The target is an HTH LytTR-type domain-containing protein from Clostridia.

Target sequence: MKLIVNQDLQIPETEITIRCACMDSRLERLINQIRQYAFSLTGYQEDKEYQLPLDQIFFMDTVDGKTFLYLEKEVYTCRDTLTSLEERLSRTSFTRISKSCLVNTSFLKSVRPLYNHRLEAILQNGEKLIITRNYIEPLKEKLKGANL

Starting binder: MNLKLYVLPDFVMLERDGSMVMQRKSYLTRKIFVDEYTELLPDLDPEEAREIMQEVYDKYLEEVAEENQ

The predicted pose of the binder on its target:
Amino acid sequence: MKLIVNQDLQIPETEITIRCACMDSRLERLINQIRQYAFSLTGYQEDKEYQLPLDQIFFMDTVDGKTFLYLEKEVYTCRDTLTSLEERLSRTSFTRISKSCLVNTSFLKSVRPLYNHRLEAILQNGEKLIITRNYIEPLKEKLKGANL
Amino acid sequence: MNLKLYVLPDFVMLERDGSMVMQRKSYLTRKIFVDEYTELLPDLDPEEAREIMQEVYDKYLEEVAEENQ
Repeated sequence: MKLIVNQDLQIPETEITIRCACMDSRLERLINQIRQYAFSLTGYQEDKEYQLPLDQIFFMDTVDGKTFLYLEKEVYTCRDTLTSLEERLSRTSFTRISKSCLVNTSFLKSVRPLYNHRLEAILQNGEKLIITRNYIEPLKEKLKGANL
Repeated sequence: MNLKLYVLPDFVMLERDGSMVMQRKSYLTRKIFVDEYTELLPDLDPEEAREIMQEVYDKYLEEVAEENQ
């Protein structure tokens, strides 16, 4: 097995390319470990640890200094801060929409105005979130620039 | 009145004076566009706002058709 690592400061996100003549069980296990590490977050429920795929998380918030991850039907706690998560996820579909909330724009259905320079985001599962004034322009830029 | 239309890959967005409406294209209907997006035009008569949104919707359809060419 040959490992090649190429650094290119111009790429927008880390790429992992696997070229093989045959997909065997050892390679499949390696791919699954990479997928679990690269595309998931660690969440906790009743002191049990879970690996949560990013594409299943609708949004995240912080309440009283504690970070929560919201999936379609389940809520998990996360030991990372919302600021740390924002930095880690900056090249994903996640973006900050308020001081206390990150949203996965892959689940964003619509946005409409509220009073006092706020907007309401509606997610595909019907969840309603508030976009506050300072986060409106960043959200617009995220949506216009397409998530790389 | 500065009403700006953006046709993005997955969304349509309308901006006015720092506010916006946005809809994922797969959920967009003419009724949503014409009836609900008048929220950007609260200072206009409701029928006038609907007429404006109909014109913007027609422009949206033209831009989508051009993208497919």

All structures and outcomes here are model predictions, with no experiment behind them.

## Round 1: M22 and Y27

Problem: The binder's M22 packs on target L108, S110, V111 and L143, with a backbone hydrogen bond to V111. Its Y27 rests on target K109 and Q124. What do M22->Y and Y27->G do?

Solution: The pair is predicted to be very harmful. Y22 keeps methionine's contacts and adds K109, but G27 has no lasting contact, and packing is lost at binder L8, F11 and E15. A rigid ring at 22 or a floppier loop at 27 could be responsible.

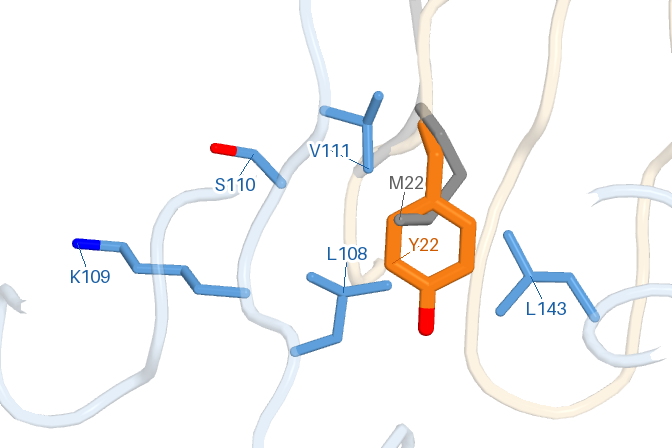
M22->Y beside target L108, K109, S110, V111 and L143, with the old side chain gray, the new one orange and the target blue. Only one of the repeated predictions is pictured each time, with dashes for its possible hydrogen bonds; the description keeps to bonds found in a majority of the models.

## Round 2: R24

Problem: Binder R24 hydrogen-bonds to the backbone of target T105, S106 and L108, and pairs backbones with K109. Can R24->N stand in?

Solution: The mutation is computed to be unfavorable. N24 still pairs with K109 but loses the other bonds. Asparagine is probably too short to reach the backbone oxygens at this helix end, which suit arginine's positive tip.

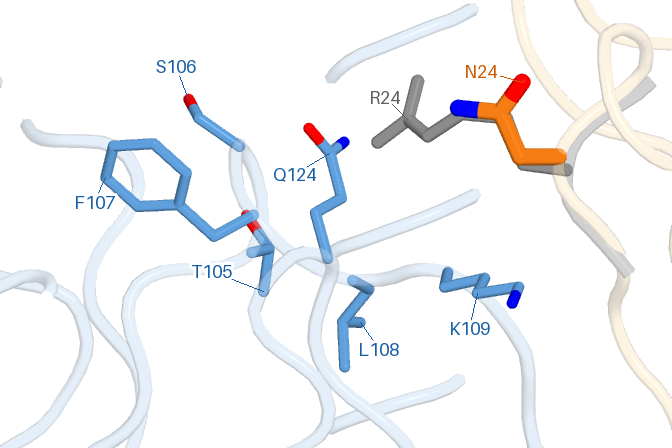
R24->N near target T105, S106, L108 and K109.

## Round 3: F11 and R24

Problem: Binder F11 packs on target L108 and L143. What if F11->M accompanies R24->N?

Solution: This too is predicted to be harmful. M11 touches only L143, and N24 again loses arginine's side-chain bonds. New hydrogen bonds elsewhere, to target K109 and K140, apparently cannot compensate.

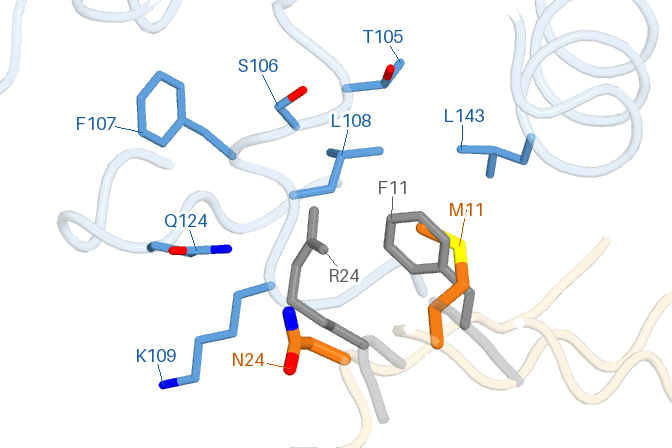
R24->N and F11->M with target T105 through K109 and L143.

## Round 4: M20 and E39

Problem: Binder M20 packs on target V111, L119, L139 and K140, while binder E39 touches P113 and forms a salt bridge with R112. How do M20->T and E39->I fare?

Solution: Together they are computed to be favorable, and both enter the template, the design that later mutations build on. T20 packs on L119 and K140 and hydrogen-bonds to K140. I39 gives up the salt bridge but keeps P113. Threonine suits a strand and isoleucine suits proline's nonpolar ring, so either may contribute.

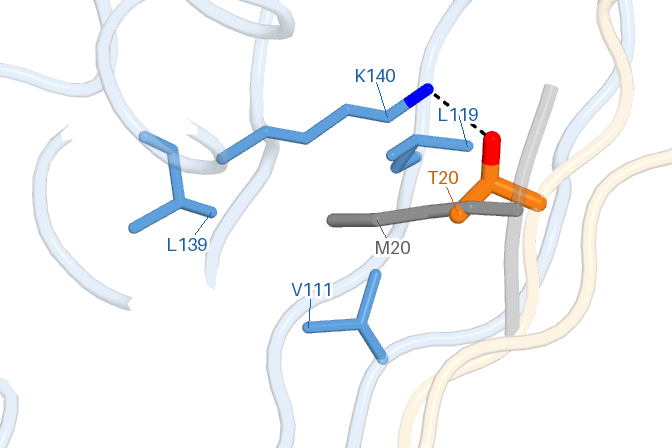
M20->T among target V111, L119, L139 and K140.

## Round 5: M13 and R24

Problem: Binder M13 now packs on target K140, and R24 holds the target backbone. What comes of M13->Q with R24->Q?

Solution: The prediction is strongly unfavorable, with no reliable binding pose. Losing arginine's hydrogen bonds is a plausible cause, though a polar residue at 13 may also hurt.

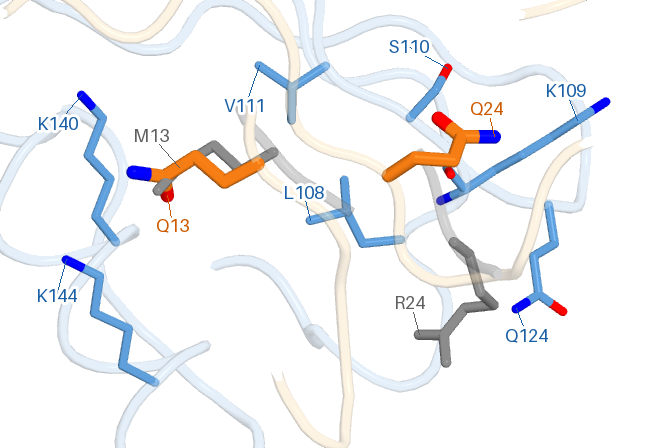
R24->Q and M13->Q laid onto the template's pose, near target K109, V111, K140 and K144.

## Round 6: F11 and R24

Problem: With binder F11 on the target's leucines and R24 on its backbone, do F11->L and R24->I work?

Solution: They are predicted to be severely harmful, and the binder cannot be placed with confidence. Isoleucine's side chain makes no hydrogen bonds and leucine offers less surface than phenylalanine, so both sites may suffer.

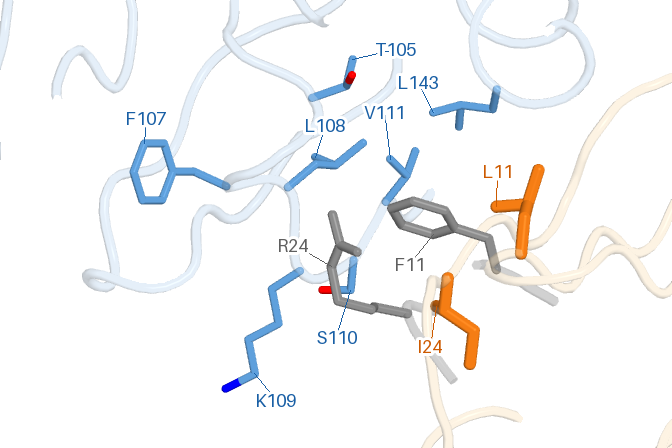
R24->I and F11->L laid onto the template's pose, near target T105, L108, K109 and L143.

## Round 7: V21

Problem: Binder V21 packs on target P113. What does V21->A do?

Solution: Trimming it is predicted to be helpful, and A21 joins the template. Alanine only grazes V111 and P113, but binder I39 now also packs on target R112. The smaller side chain may let the binder's helix settle closer.

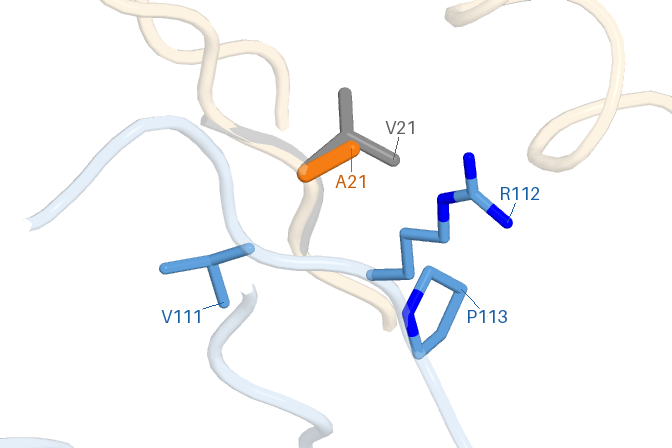
V21->A beside target V111, R112 and P113.

## Round 8: M13

Problem: Binder M13 lies against target K140. How does M13->Y compare?

Solution: Tyrosine is computed to be highly unfavorable. It still packs on K140, while binder I39 loses R112. The contacts do little to explain so large a drop.

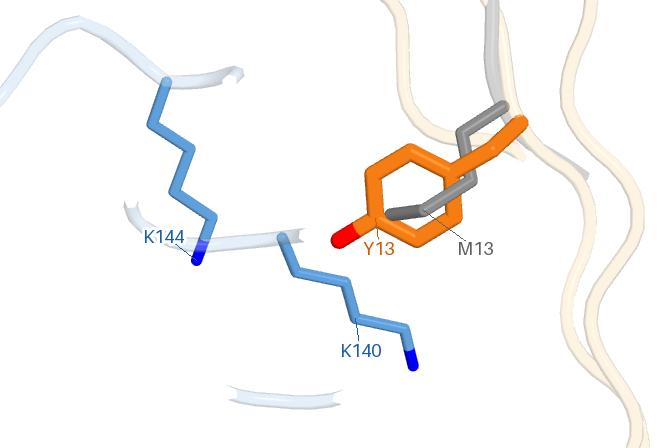
M13->Y near target K140 and K144.

## Round 9: A21 and M22

Problem: Binder A21 skims target V111 and P113, and M22 packs on V111 and L143. What follows from A21->L and M22->W?

Solution: A large, harmful effect is predicted. L21 reaches R112 and W22 adds L139 and K140, but binder T20 loses K140 and I39 loses R112. The added bulk probably displaces its neighbors.

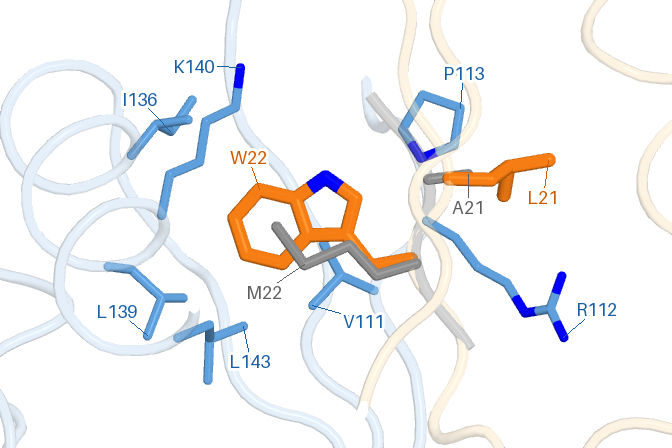
M22->W and A21->L near target V111, R112, L139, K140 and L143.

## Round 10: Y27

Problem: Binder Y27 packs on target K109 and Q124 and now hydrogen-bonds to Q124. What does Y27->N change?

Solution: It is predicted to be harmless but no improvement, so the template keeps Y27. N27 merely brushes K109, suggesting that the ring's contacts count for little here.

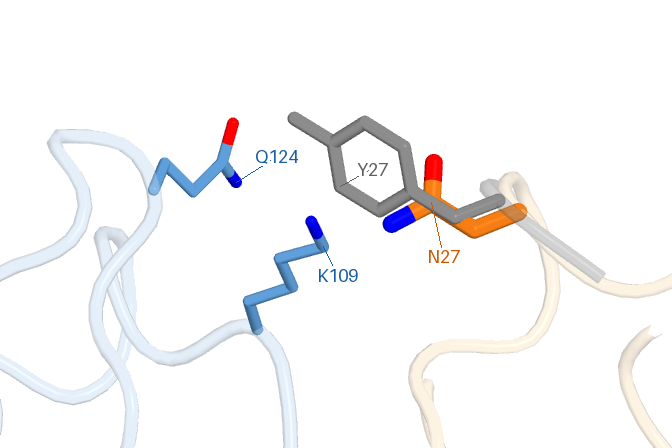
Y27->N beside target K109 and Q124.

## Round 11: A21 and I39

Problem: Binder A21 sits lightly by target V111 and P113, and I39 packs on R112 and P113. What about A21->P with I39->V?

Solution: The combination is computed to be very unfavorable, leaving no trustworthy pose. Proline lacks a backbone NH and may distort the strand that pairs with the target. Valine's shorter reach could also matter.

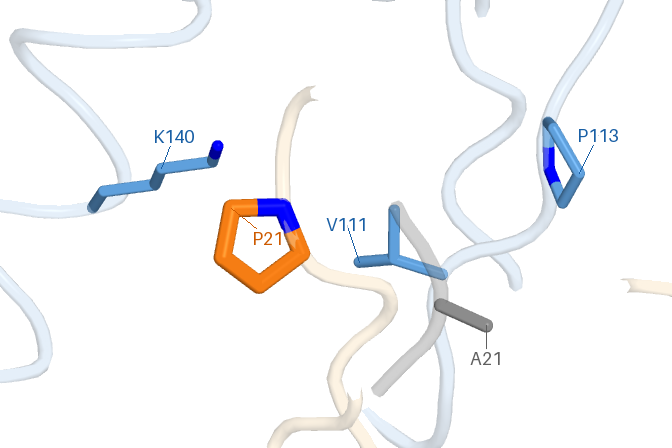
A21->P laid onto the template's pose, near target V111, P113 and K140.

## Round 12: Q23 and Y27

Problem: Binder Q23 hardly meets target K109 and S110, while Y27 contacts K109 and Q124. How do Q23->Y and Y27->F perform?

Solution: They are predicted to be very harmful. The pose shifts, and neither ring keeps a stable contact. Since Y27->N was tolerated, losing the bond to Q124 seems insufficient, and the cause is unclear.

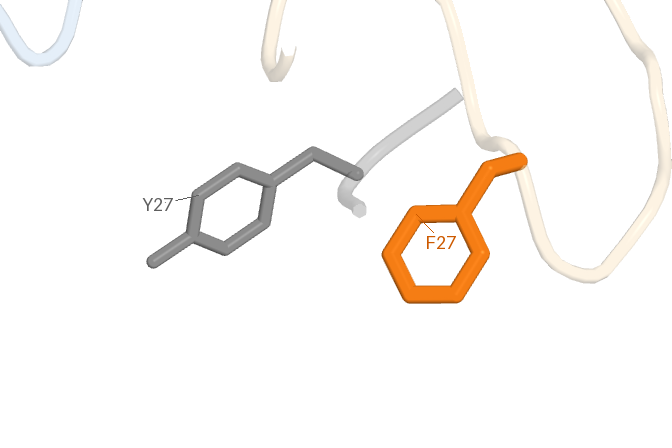
Y27->F with the old binder laid onto the new pose, and no target residue close enough to draw.

## Round 13: R24 and I39

Problem: Binder R24 bonds to the target backbone, and I39 covers target R112 and P113. What happens with R24->P and I39->S?

Solution: The result is computed to be strongly unfavorable, and no dependable pose emerges. Proline removes arginine's bonds and may disrupt pairing with K109, while serine offers little nonpolar surface.

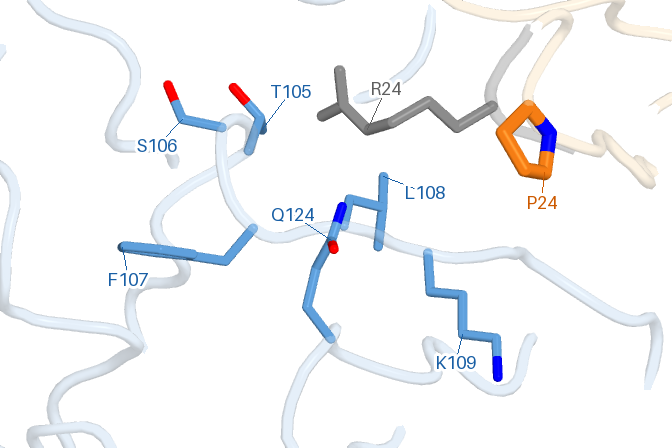
R24->P near target T105, S106, L108 and K109.

## Round 14: E36

Problem: E36, on the binder's helix, has no consistent target contact. Does E36->H matter?

Solution: The swap is predicted to be harmless, with no clear gain, and the template stays. H36 hydrogen-bonds to the backbone of target V111, which alone seems to add little.

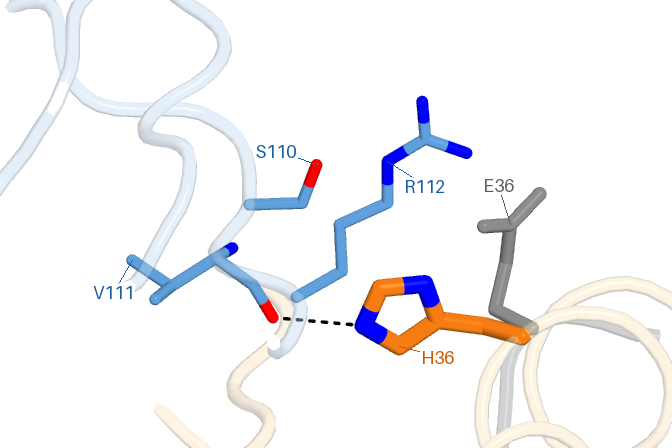
E36->H near target S110, V111 and R112.

## Round 15: Q23 and E36

Problem: Binder Q23 just grazes target K109 and S110, and E36 has no steady partner. What if Q23->Y and E36->H come together?

Solution: This pairing is computed to be favorable, and both are carried forward. Y23 packs on K109 and S110, and H36 bonds to the V111 backbone. Histidine alone was neutral, so tyrosine appears to help in its company, perhaps by covering lysine's hydrocarbon stem. Round 12 shows that the benefit depends on context.

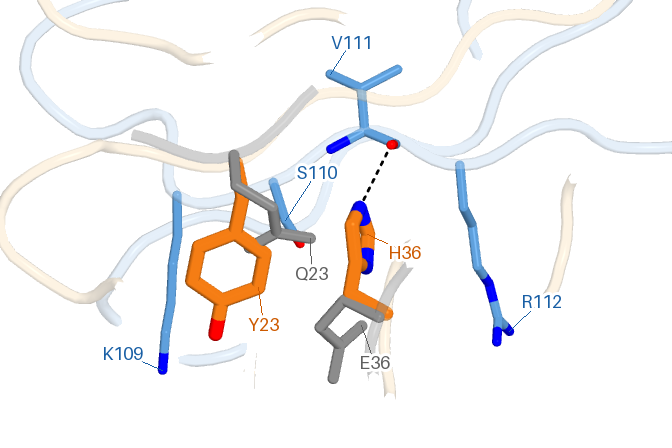
Q23->Y and E36->H beside target K109, S110, V111 and R112.

## Round 16: L8 and H36

Problem: Binder L8 packs on target L143 and K144, and H36 bonds to V111. How do L8->Y and H36->Q turn out?

Solution: They are predicted to be harmful. Y8 keeps leucine's partners, but Q36 loses the bond and binder L40 loses its contact with target P113. The helix may be less well seated, though Y8 could share the blame.

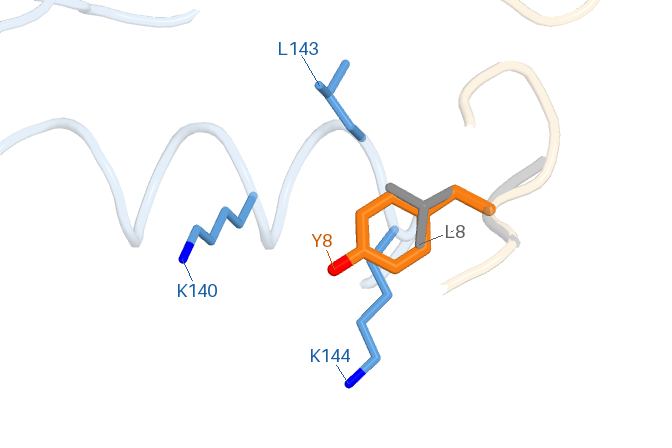
L8->Y near target K140, L143 and K144.

## Round 17: Y23 and I39

Problem: Binder Y23 packs on target K109 and S110, and I39 on R112 and P113. What do Y23->Q and I39->M bring?

Solution: The change is computed to be unfavorable. M39 keeps isoleucine's partners, while Q23 makes only glancing contact. Lost tyrosine packing would fit round 15, but methionine's effect is not isolated.

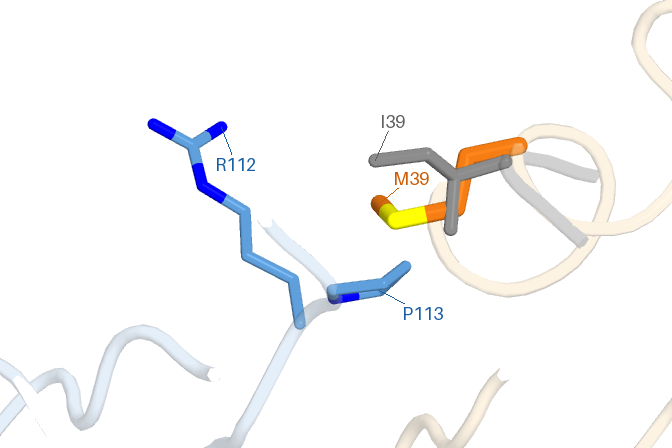
I39->M beside target R112 and P113.

## What the target wants

The best design comes from round 15 and carries M20->T, V21->A, Q23->Y, E36->H and E39->I. It is predicted to be far better than the start, with a confidently modelled interface.

Final binder: MNLKLYVLPDFVMLERDGSTAMYRKSYLTRKIFVDHYTILLPDLDPEEAREIMQEVYDKYLEEVAEENQ

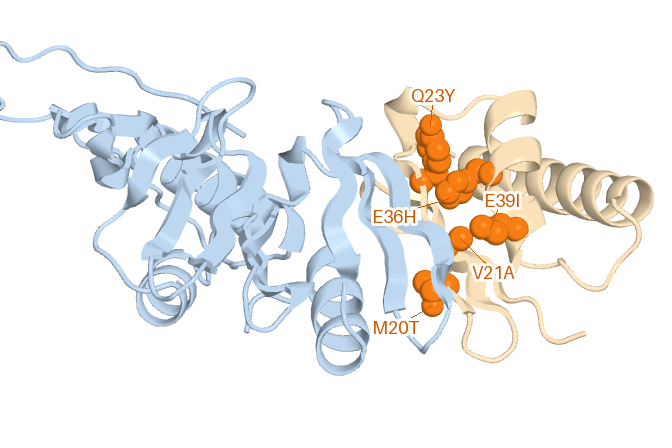
The final complex, with the target pale blue, the binder pale orange and side chains that differ from the start as orange spheres.

The predictions favor a binder strand that pairs with target K109 and V111 through positions 24 and 22. Arginine at 24 reaches the backbone of T105, S106 and L108, and every design without it fares worse. Nonpolar binder residues L8, F11 and M22 cover target L143, while M13, a hydrogen-bonding T20 and a negatively charged E15 meet K140.

They also favor a small residue at binder position 21, tyrosine at 23 together with histidine at 36, and nonpolar I39 and L40 against target P113. Position 27 tolerates asparagine. The predictions argue against tyrosine at 13 and, from paired mutations only, against large rings at 22 and proline in the pairing strand.